Mutating a nanobody against a DUF4325 domain-containing protein

The target is a DUF4325 domain-containing protein from Companilactobacillus.

Target sequence: MKKIVIQKVINNSLAVNTEQGKMVFTVINEALNHGEKITIDFTGLSTITTAFLNLSIGRLYQMNTQEELKERINVDLSTLSLYQQEKLQRVIDNVKVKIDDEKLNEG

Starting nanobody, numbered sequentially along the chain: EVQLVESGGGLVQPGGSLRLSCAASGGTLINSTVGWFRQAPGKEREFVAAITMRYGWTAYADSVKGRFTISADNSKNTAYLQMNSLKPEDTAVYYCAKGNPRDPDDWGQGTLVTVSS

Computed backbone of the complex, before any changes:
Amino acid sequence: MKKIVIQKVINNSLAVNTEQGKMVFTVINEALNHGEKITIDFTGLSTITTAFLNLSIGRLYQMNTQEELKERINVDLSTLSLYQQEKLQRVIDNVKVKIDDEKLNEG
Amino acid sequence: EVQLVESGGGLVQPGGSLRLSCAASGGTLINSTVGWFRQAPGKEREFVAAITMRYGWTAYADSVKGRFTISADNSKNTAYLQMNSLKPEDTAVYYCAKGNPRDPDDWGQGTLVTVSS
């Protein structure tokens, strides 16, 4: 199981923008494409924004089913505060709702 | 209000195993984090393990990592703590709780685990 420490990927304690989100997504997605199982570690981050999460973890759940990711991705909960855990869950839930809305609008 | 009931505690020899259950009634756990905590006599309650019931994300205290495994069975509205390689220092009352591990909303009544020769 490969551990991905976000702070090391972005070299910053502030995970606040979309470019940082894209960096993290790329690292995670490449590991998944090589068949690896991964743990995402939030140690060392003082700030985590929705903009960052949308383009990092949210994008993974947009592109893959929860069933597929459940067996391959773990988030180390001990590295997140209550508020950060709830924020992450809301980001993932909103990705599913946003996809449904876009499909309806296209119809 | 969700009610949590722990079971599976008992007396076991060092090196033995036990499986604790945390069953919920009056509400579903699927959208919750369930944690296990323990309190030995004269000590503060300490975190043991937690799981997000829907996503399966876990955390473990360093003292139990590699020996304990938390799991979820959403069809039974139940979380489990498999405890292997038990040591005398694991002796405690074990509680399950629902909500954020740092500030849980609901607690069970506890189940006693005694590890002794």
């Amino acid at each position: 199981m490969k551990k991905i420490v976000i702070q090391k990927v972005i070299n910053n304690s502030l995970a606040v923008n979309t470019e940082q989100g894209k960096m993290v997504f790329t690292v995670i997605n490449e590991a998944l494409n090589h068949g690896e199982k991964i743990t995402i570690d939030f140690t060392g981050l003082s700030t985590i924004t929705t903009a960052f999460l949308n383009l990092s973890i949210g994008r993974l759940y947009q592109m893959n089913t929860q069933e597929e990711l459940k067996e391959r991705i773990n988030v180390d909960l001990s590295t997140l505060s209550l508020y950060q855990q709830e924020k992450l869950q809301r980001v993932i839930d909103n990705v599913k709702v946003k996809i449904d809305d876009e499909k309806l609008n296209e119809g | 209000e969700v009610q949590l009931v722990e079971s599976g505690g008992g007396l076991v020899q060092p090196g033995g195993s036990l499986r604790l259950s945390c069953a919920a009634s009056g509400g579903t756990l699927i959208n919750s984090t369930v944690g296990w905590f323990r309190q030995a006599p004269g000590k503060e309650r300490e975190f043991v393990a937690a799981i997000t019931m829907r996503y399966g994300w876990t955390a473990y205290a360093d003292s139990v990592k590699g020996r304990f495994t938390i799991s979820a069975d959403n069809s039974k509205n139940t979380a489990y703590l498999q405890m292997n390689s038990l040591k005398p220092e694991d002796t405690a009352v074990y509680y399950c709780a629902k909500g954020n591990p740092r500030d849980p909303d609901d607690w069970g009544q506890g189940t006693l685990v005694t590890v002794s020769s």

All structures and binding effects here are computed predictions, however plausible, and none is measured.

1. Y55F removes the hydroxyl from the binder's Tyr55, a CDR2 residue that rests against the target's Gln66 and Ile92 and hydrogen-bonds to its Asp93. Compared with the incumbent (the best design so far), the mutant is predicted to preserve affinity. Phe55 loses the hydrogen bond but keeps both packing partners and adds Gln89, so the ring probably matters more than the hydroxyl. Tyr55 stays.

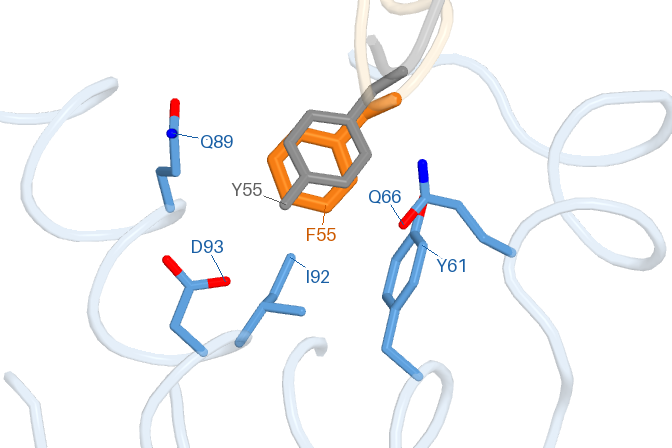
Y55F near target Tyr61, Gln66, Gln89, Ile92 and Asp93, with the old side chain gray, the new one orange and target residues blue. Each close-up shows one of several predicted models, with close polar atoms joined by dashes; only those that persist from model to model count as bonds in the text.

2. W57F shrinks CDR2's Trp57, which lies across the target's Asn74, Val75, Leu77, Leu88, Gln89 and Ile92. The predicted effect on binding is neutral. Phe57 still reaches Val75, Leu77 and Ile92, suggesting that a smaller aromatic covers enough of this largely hydrophobic patch. The incumbent keeps Trp57.

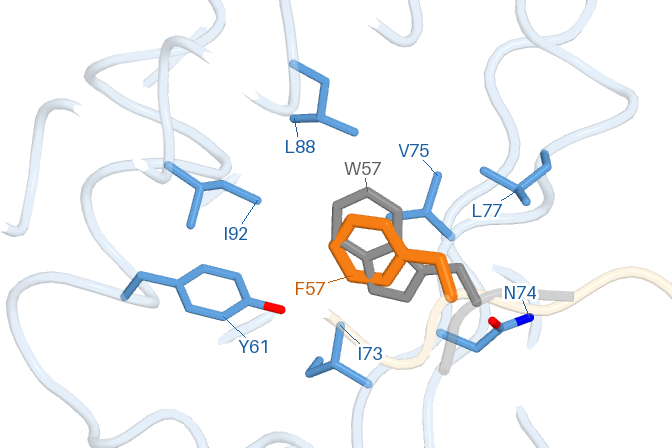
W57F with target Tyr61, Ile73, Asn74, Val75, Leu77, Leu88 and Ile92.

3. R54I replaces Arg54 in CDR2, whose backbone hydrogen-bonds to the target's Gln66. If I had to sum up the prediction in a word, it'd be neutral. Ile54 makes the same bond, and a main-chain contact plausibly cares little which side chain is attached. The mutation is not kept.

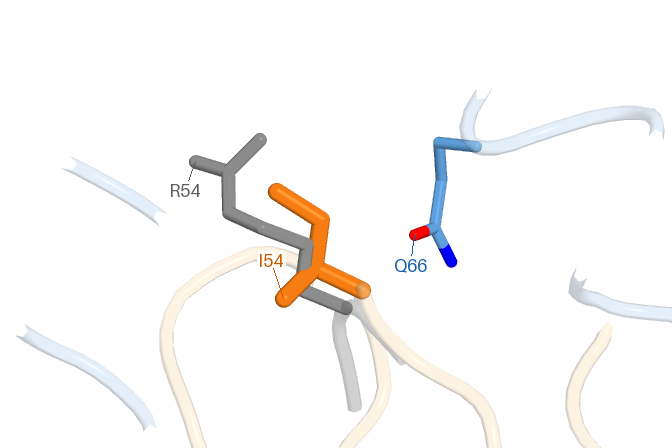
R54I beside target Gln66.

4. Y55V puts a short, branched side chain in place of the ring that meets the target's Gln66, Ile92 and Asp93. In silico, this should lower affinity. The variant has no reliably modelled binding position, so its contacts are uncertain. Since Phe is tolerated, I infer that hydrophobicity alone is insufficient and that valine lacks the ring's reach and flat face. Tyr55 remains.

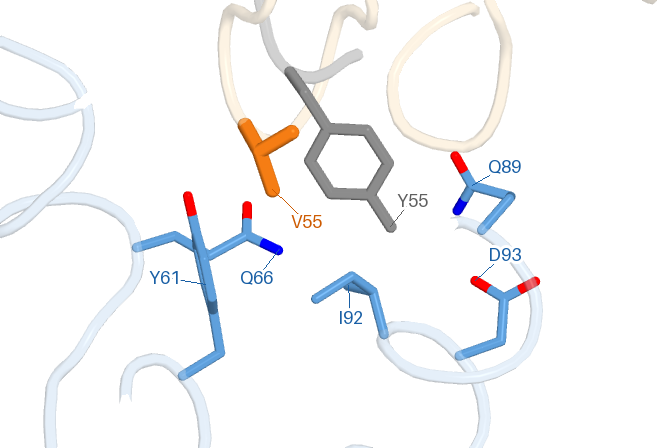
Y55V with target Tyr61, Gln66, Gln89, Ile92 and Asp93.

5. Y55N swaps the same tyrosine, with its hydrogen bond to the target's Asp93, for a small amide. The variant's predicted affinity probably sinks below the incumbent's. Again the model cannot place the binder with confidence. Asparagine can donate hydrogen bonds, but it likely offers too little surface to replace the ring against Ile92. It is dropped.

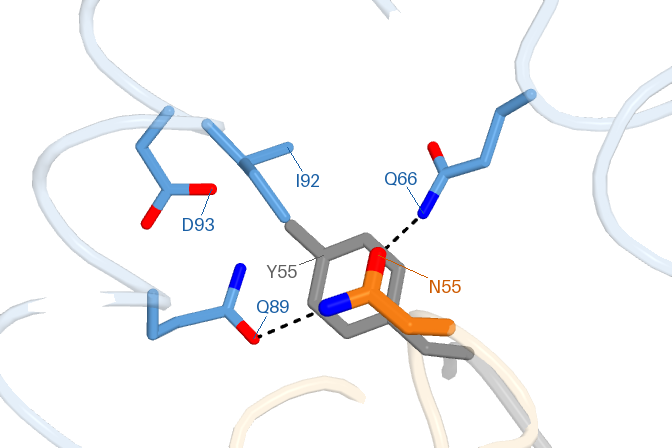
Y55N with target Gln66, Gln89, Ile92 and Asp93.

6. A59P alters CDR2's Ala59, which sits against the target's Leu77 and Ser78. Relative to the incumbent, it is predicted to reduce affinity, and no dependable complex emerges. Proline restricts the backbone and has no amide hydrogen, so it may distort the stretch where the binder's neighboring Thr58 pairs with the main chain of target Leu77. Ala59 stays.

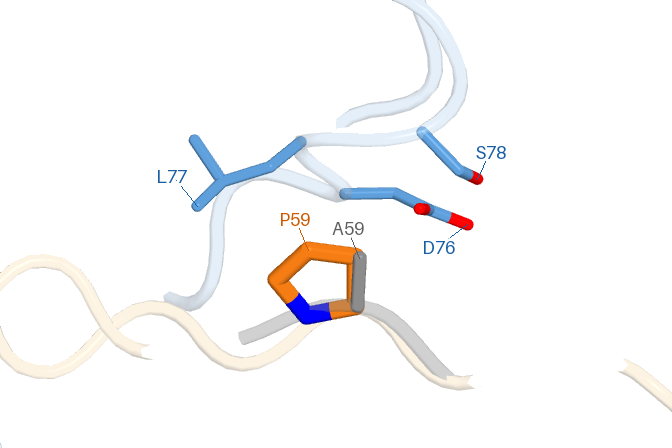
A59P laid onto the earlier design's pose, with target Asp76, Leu77 and Ser78.

7. G56A adds a methyl group to Gly56, which lies between CDR2's aromatic residues and only grazes the target's Asn74. The computed effect on binding is favorable. Ala56 is just as marginal a contact, so the interface doesn't explain the gain. Alanine may steady the loop by limiting backbone freedom, though that is a guess. This variant becomes the incumbent.

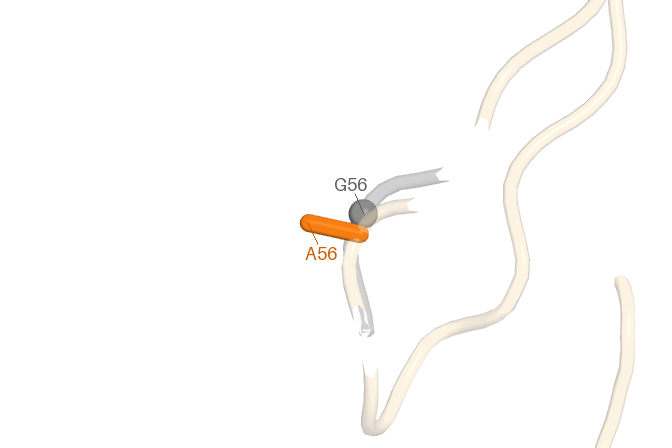
G56A, with no target residue close enough to be drawn.

8. P101Y changes Pro101 in CDR3, which has no lasting contact with the target. In a word, the prediction is better. Tyr101 leans on the target's Leu77 and hydrogen-bonds to its backbone, while the binder's Trp57 loses packing against target Tyr61. The longer side chain probably helps by reaching surface that proline leaves unused, although removing proline could also relax the loop. Y101 in place of proline is carried forward with G56A.

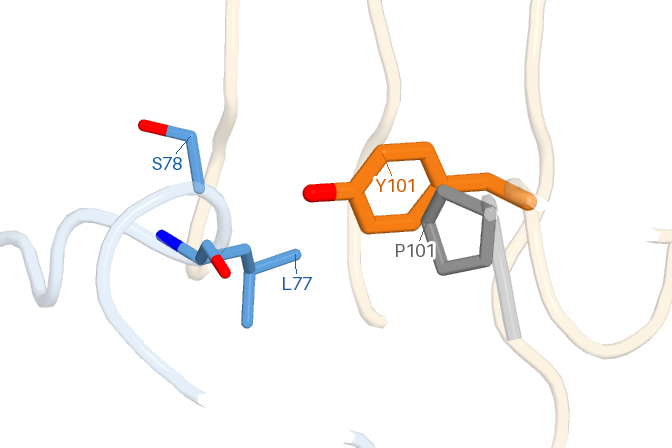
P101Y beside target Leu77 and Ser78.

9. N100D gives a negative charge to CDR3's Asn100, which touches the target's Leu82. In silico, affinity should rise. Asp100 keeps that contact, and the binder's Tyr101 loses its hydrogen bond to the target's Leu77 backbone. Nothing in these contacts accounts for an improvement. The incumbent now carries G56A, P101Y and N100D.

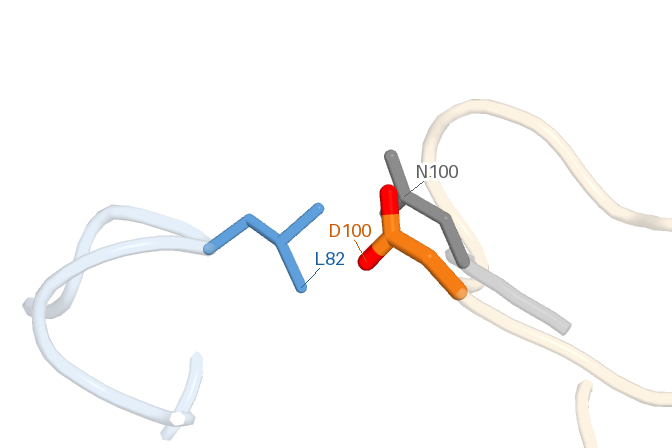
N100D beside target Leu82.

10. R102G strips the side chain from CDR3's Arg102, which lies along the target's Leu82 and hydrogen-bonds to Gln85 and the backbone of Leu80. Modelled affinity probably falls far below the incumbent's. Gly102 has no stable hold on the target. Elsewhere, the binder's Thr58 loses its backbone pairing with target Val75, and Asp100 comes near the like-charged target Glu86. Trp57 regains packing against target Tyr61 and the binder's Arg54 moves away from target Lys96, but these apparently cannot offset the lost arginine. Arg102 stays.

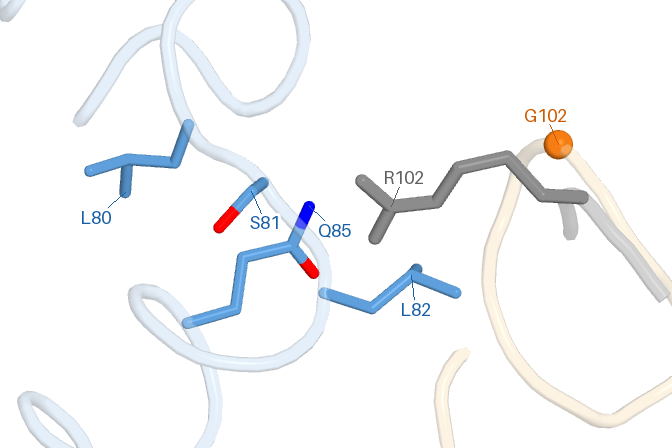
R102G with target Leu80, Ser81, Leu82 and Gln85.

11. W57L replaces the binder's Trp57, which now hydrogen-bonds to the target's Tyr61 and covers Val75, Leu77, Leu88, Gln89 and Ile92. Compared with the incumbent, it is predicted to reduce affinity sharply. The model finds no convincing way to dock it. Phe is tolerated in the starting design, so the patch seems to need a broad aromatic face that leucine cannot supply. Trp57 is retained.

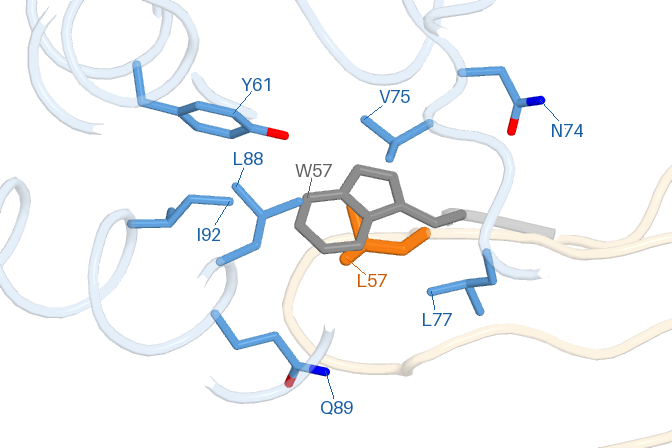
W57L with target Tyr61, Asn74, Val75, Leu77, Leu88, Gln89 and Ile92.

12. R102Q substitutes a neutral amide for the arginine that engages the target's Leu80, Leu82 and Gln85. The predicted effect is strongly detrimental. Gln102 forms no persistent target contact despite being able to hydrogen-bond. It is shorter and uncharged, and presumably cannot span the same partners. The incumbent stands.

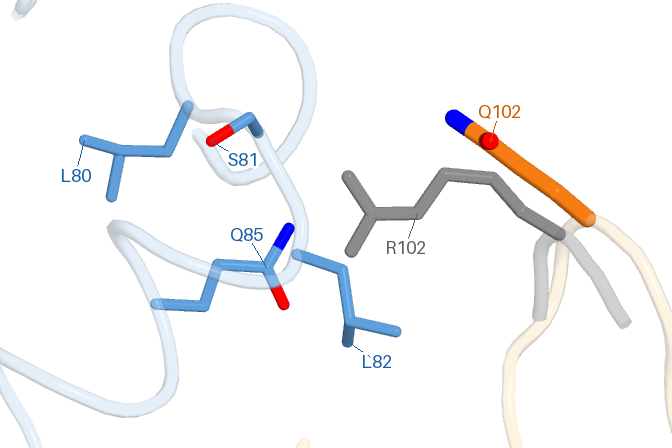
R102Q with target Leu80, Ser81, Leu82 and Gln85.

13. R102H puts an imidazole in place of that arginine and its hydrogen bonds to the target's Leu80 and Gln85. My short summary of the prediction is much worse. His102 fails to settle against the target, likely for want of reach. As with glycine, the binder's Thr58 loses its pairing with target Val75 and Arg54 leaves target Lys96. The binder's Tyr101 recovers its bond to the target's Leu77 backbone, but the variant is discarded.

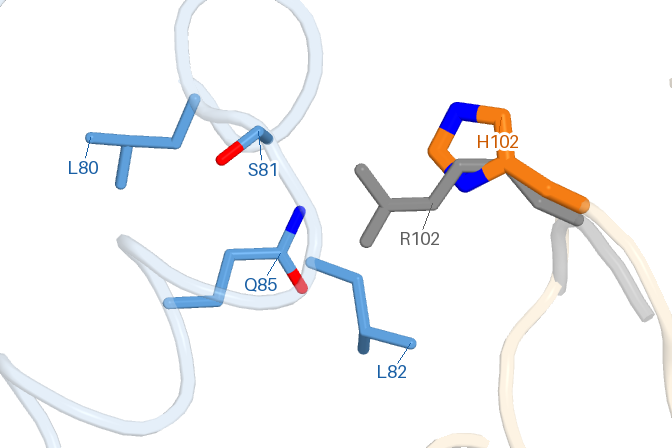
R102H with target Leu80, Ser81, Leu82 and Gln85.

14. R102L makes position 102 purely hydrophobic, where arginine combines packing against the target's Leu82 with nearby hydrogen bonds. In silico, this should lower affinity greatly, and the binding arrangement is uncertain. Taken together, the substitutions suggest that this site needs both arginine's long stalk and its hydrogen-donating guanidinium tip. Arg102 remains.

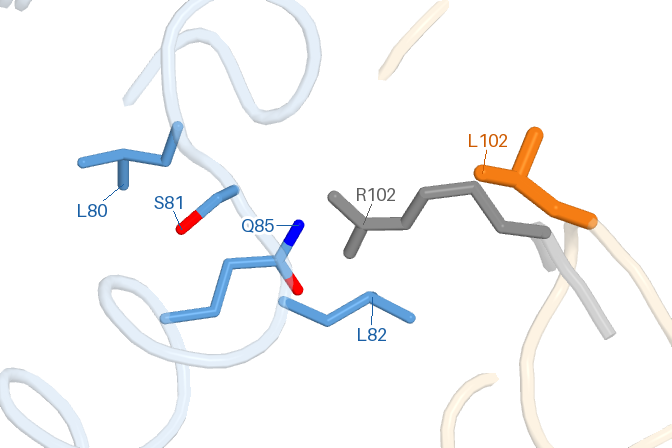
R102L with target Leu80, Ser81, Leu82 and Gln85.

15. Y55R replaces the binder's Tyr55, which in the incumbent contacts the target's Tyr61, Gln66, Gln89 and Ile92 and hydrogen-bonds to Asp93. Predicted affinity probably drops far below the incumbent's. A salt bridge to Asp93 looks possible on paper, yet no trustworthy complex appears. As with Val and Asn, the missing aromatic ring is the likely cause. Tyr55 is kept.

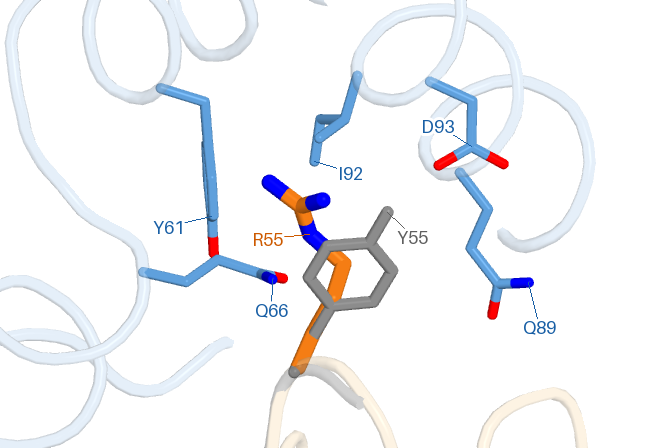
Y55R laid onto the earlier design's pose, with target Tyr61, Gln66, Gln89, Ile92 and Asp93.

16. T52I enlarges CDR2's Thr52, which touches the target's Leu77. Against the incumbent, it is predicted to enhance affinity. Ile52 keeps Leu77 and extends to Gln85 and Gln89. The binder's Trp57 trades packing against target Gln89 for Tyr61, and Arg54 is no longer near the like-charged target Lys96. Isoleucine is branched like threonine but larger and nonpolar, so it probably fills the space beside Leu77 more snugly. T52I joins the incumbent.

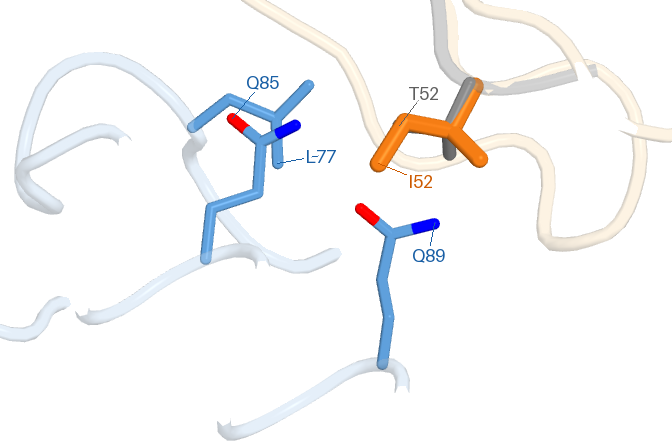
T52I with target Leu77, Gln85 and Gln89.

17. Y101D replaces CDR3's Tyr101, which by now only brushes the target's Leu77 and Ser78. The computed effect on binding is severely detrimental, and the binder can no longer be placed reliably. Such light contacts don't explain so large a loss. Another negative charge beside the binder's Asp100 may upset the loop, or may sit poorly near the target's hydrophobic Leu77. Tyr101 stays.

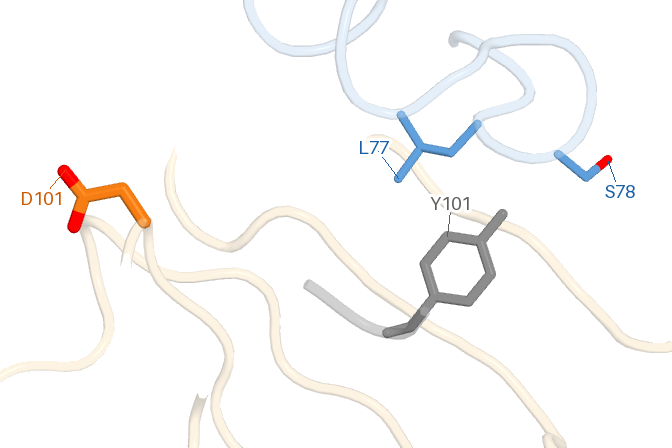
Y101D laid onto the earlier design's pose, with target Leu77 and Ser78.

The best design overall combines T52I, G56A, N100D and P101Y. It is predicted to bind far better than the start, with a confidently modelled interface.

Final sequence: EVQLVESGGGLVQPGGSLRLSCAASGGTLINSTVGWFRQAPGKEREFVAAIIMRYAWTAYADSVKGRFTISADNSKNTAYLQMNSLKPEDTAVYYCAKGDYRDPDDWGQGTLVTVSS

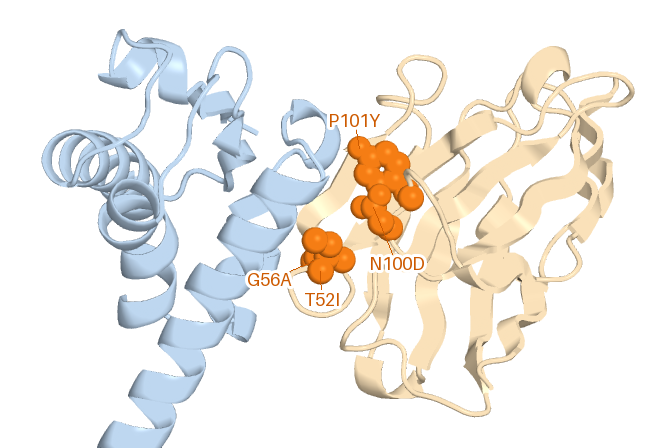
The whole final complex, with the target pale blue, the binder pale orange and side chains that differ from the start as orange spheres.

So what does this target want? The predictions favor a CDR2 that presents aromatic rings at binder positions 55 and 57. Tyr55 meets the target's Gln66, Ile92 and Asp93, while Trp57 covers Tyr61, Val75, Leu77, Leu88 and Ile92. Phe is tolerated at either position individually. Ile is preferred over Thr at 52, against target Leu77, Gln85 and Gln89. Ala is preferred over Gly at 56 and touches target Lys70 in the final model. The binder's Thr58 pairs its backbone with target Val75 and Leu77, with Ala59 alongside, and position 54 accepts Arg or Ile.

In CDR3, the predictions strongly favor Arg102, which in the final model lies against target Leu82 and hydrogen-bonds to Gln85 and the backbones of Leu77 and Leu80. They also prefer Asp100 and Tyr101, for reasons the final contacts leave unclear. They argue against Val, Asn or Arg at 55, Leu at 57, Pro at 59, Asp at 101, and every replacement tried for Arg102.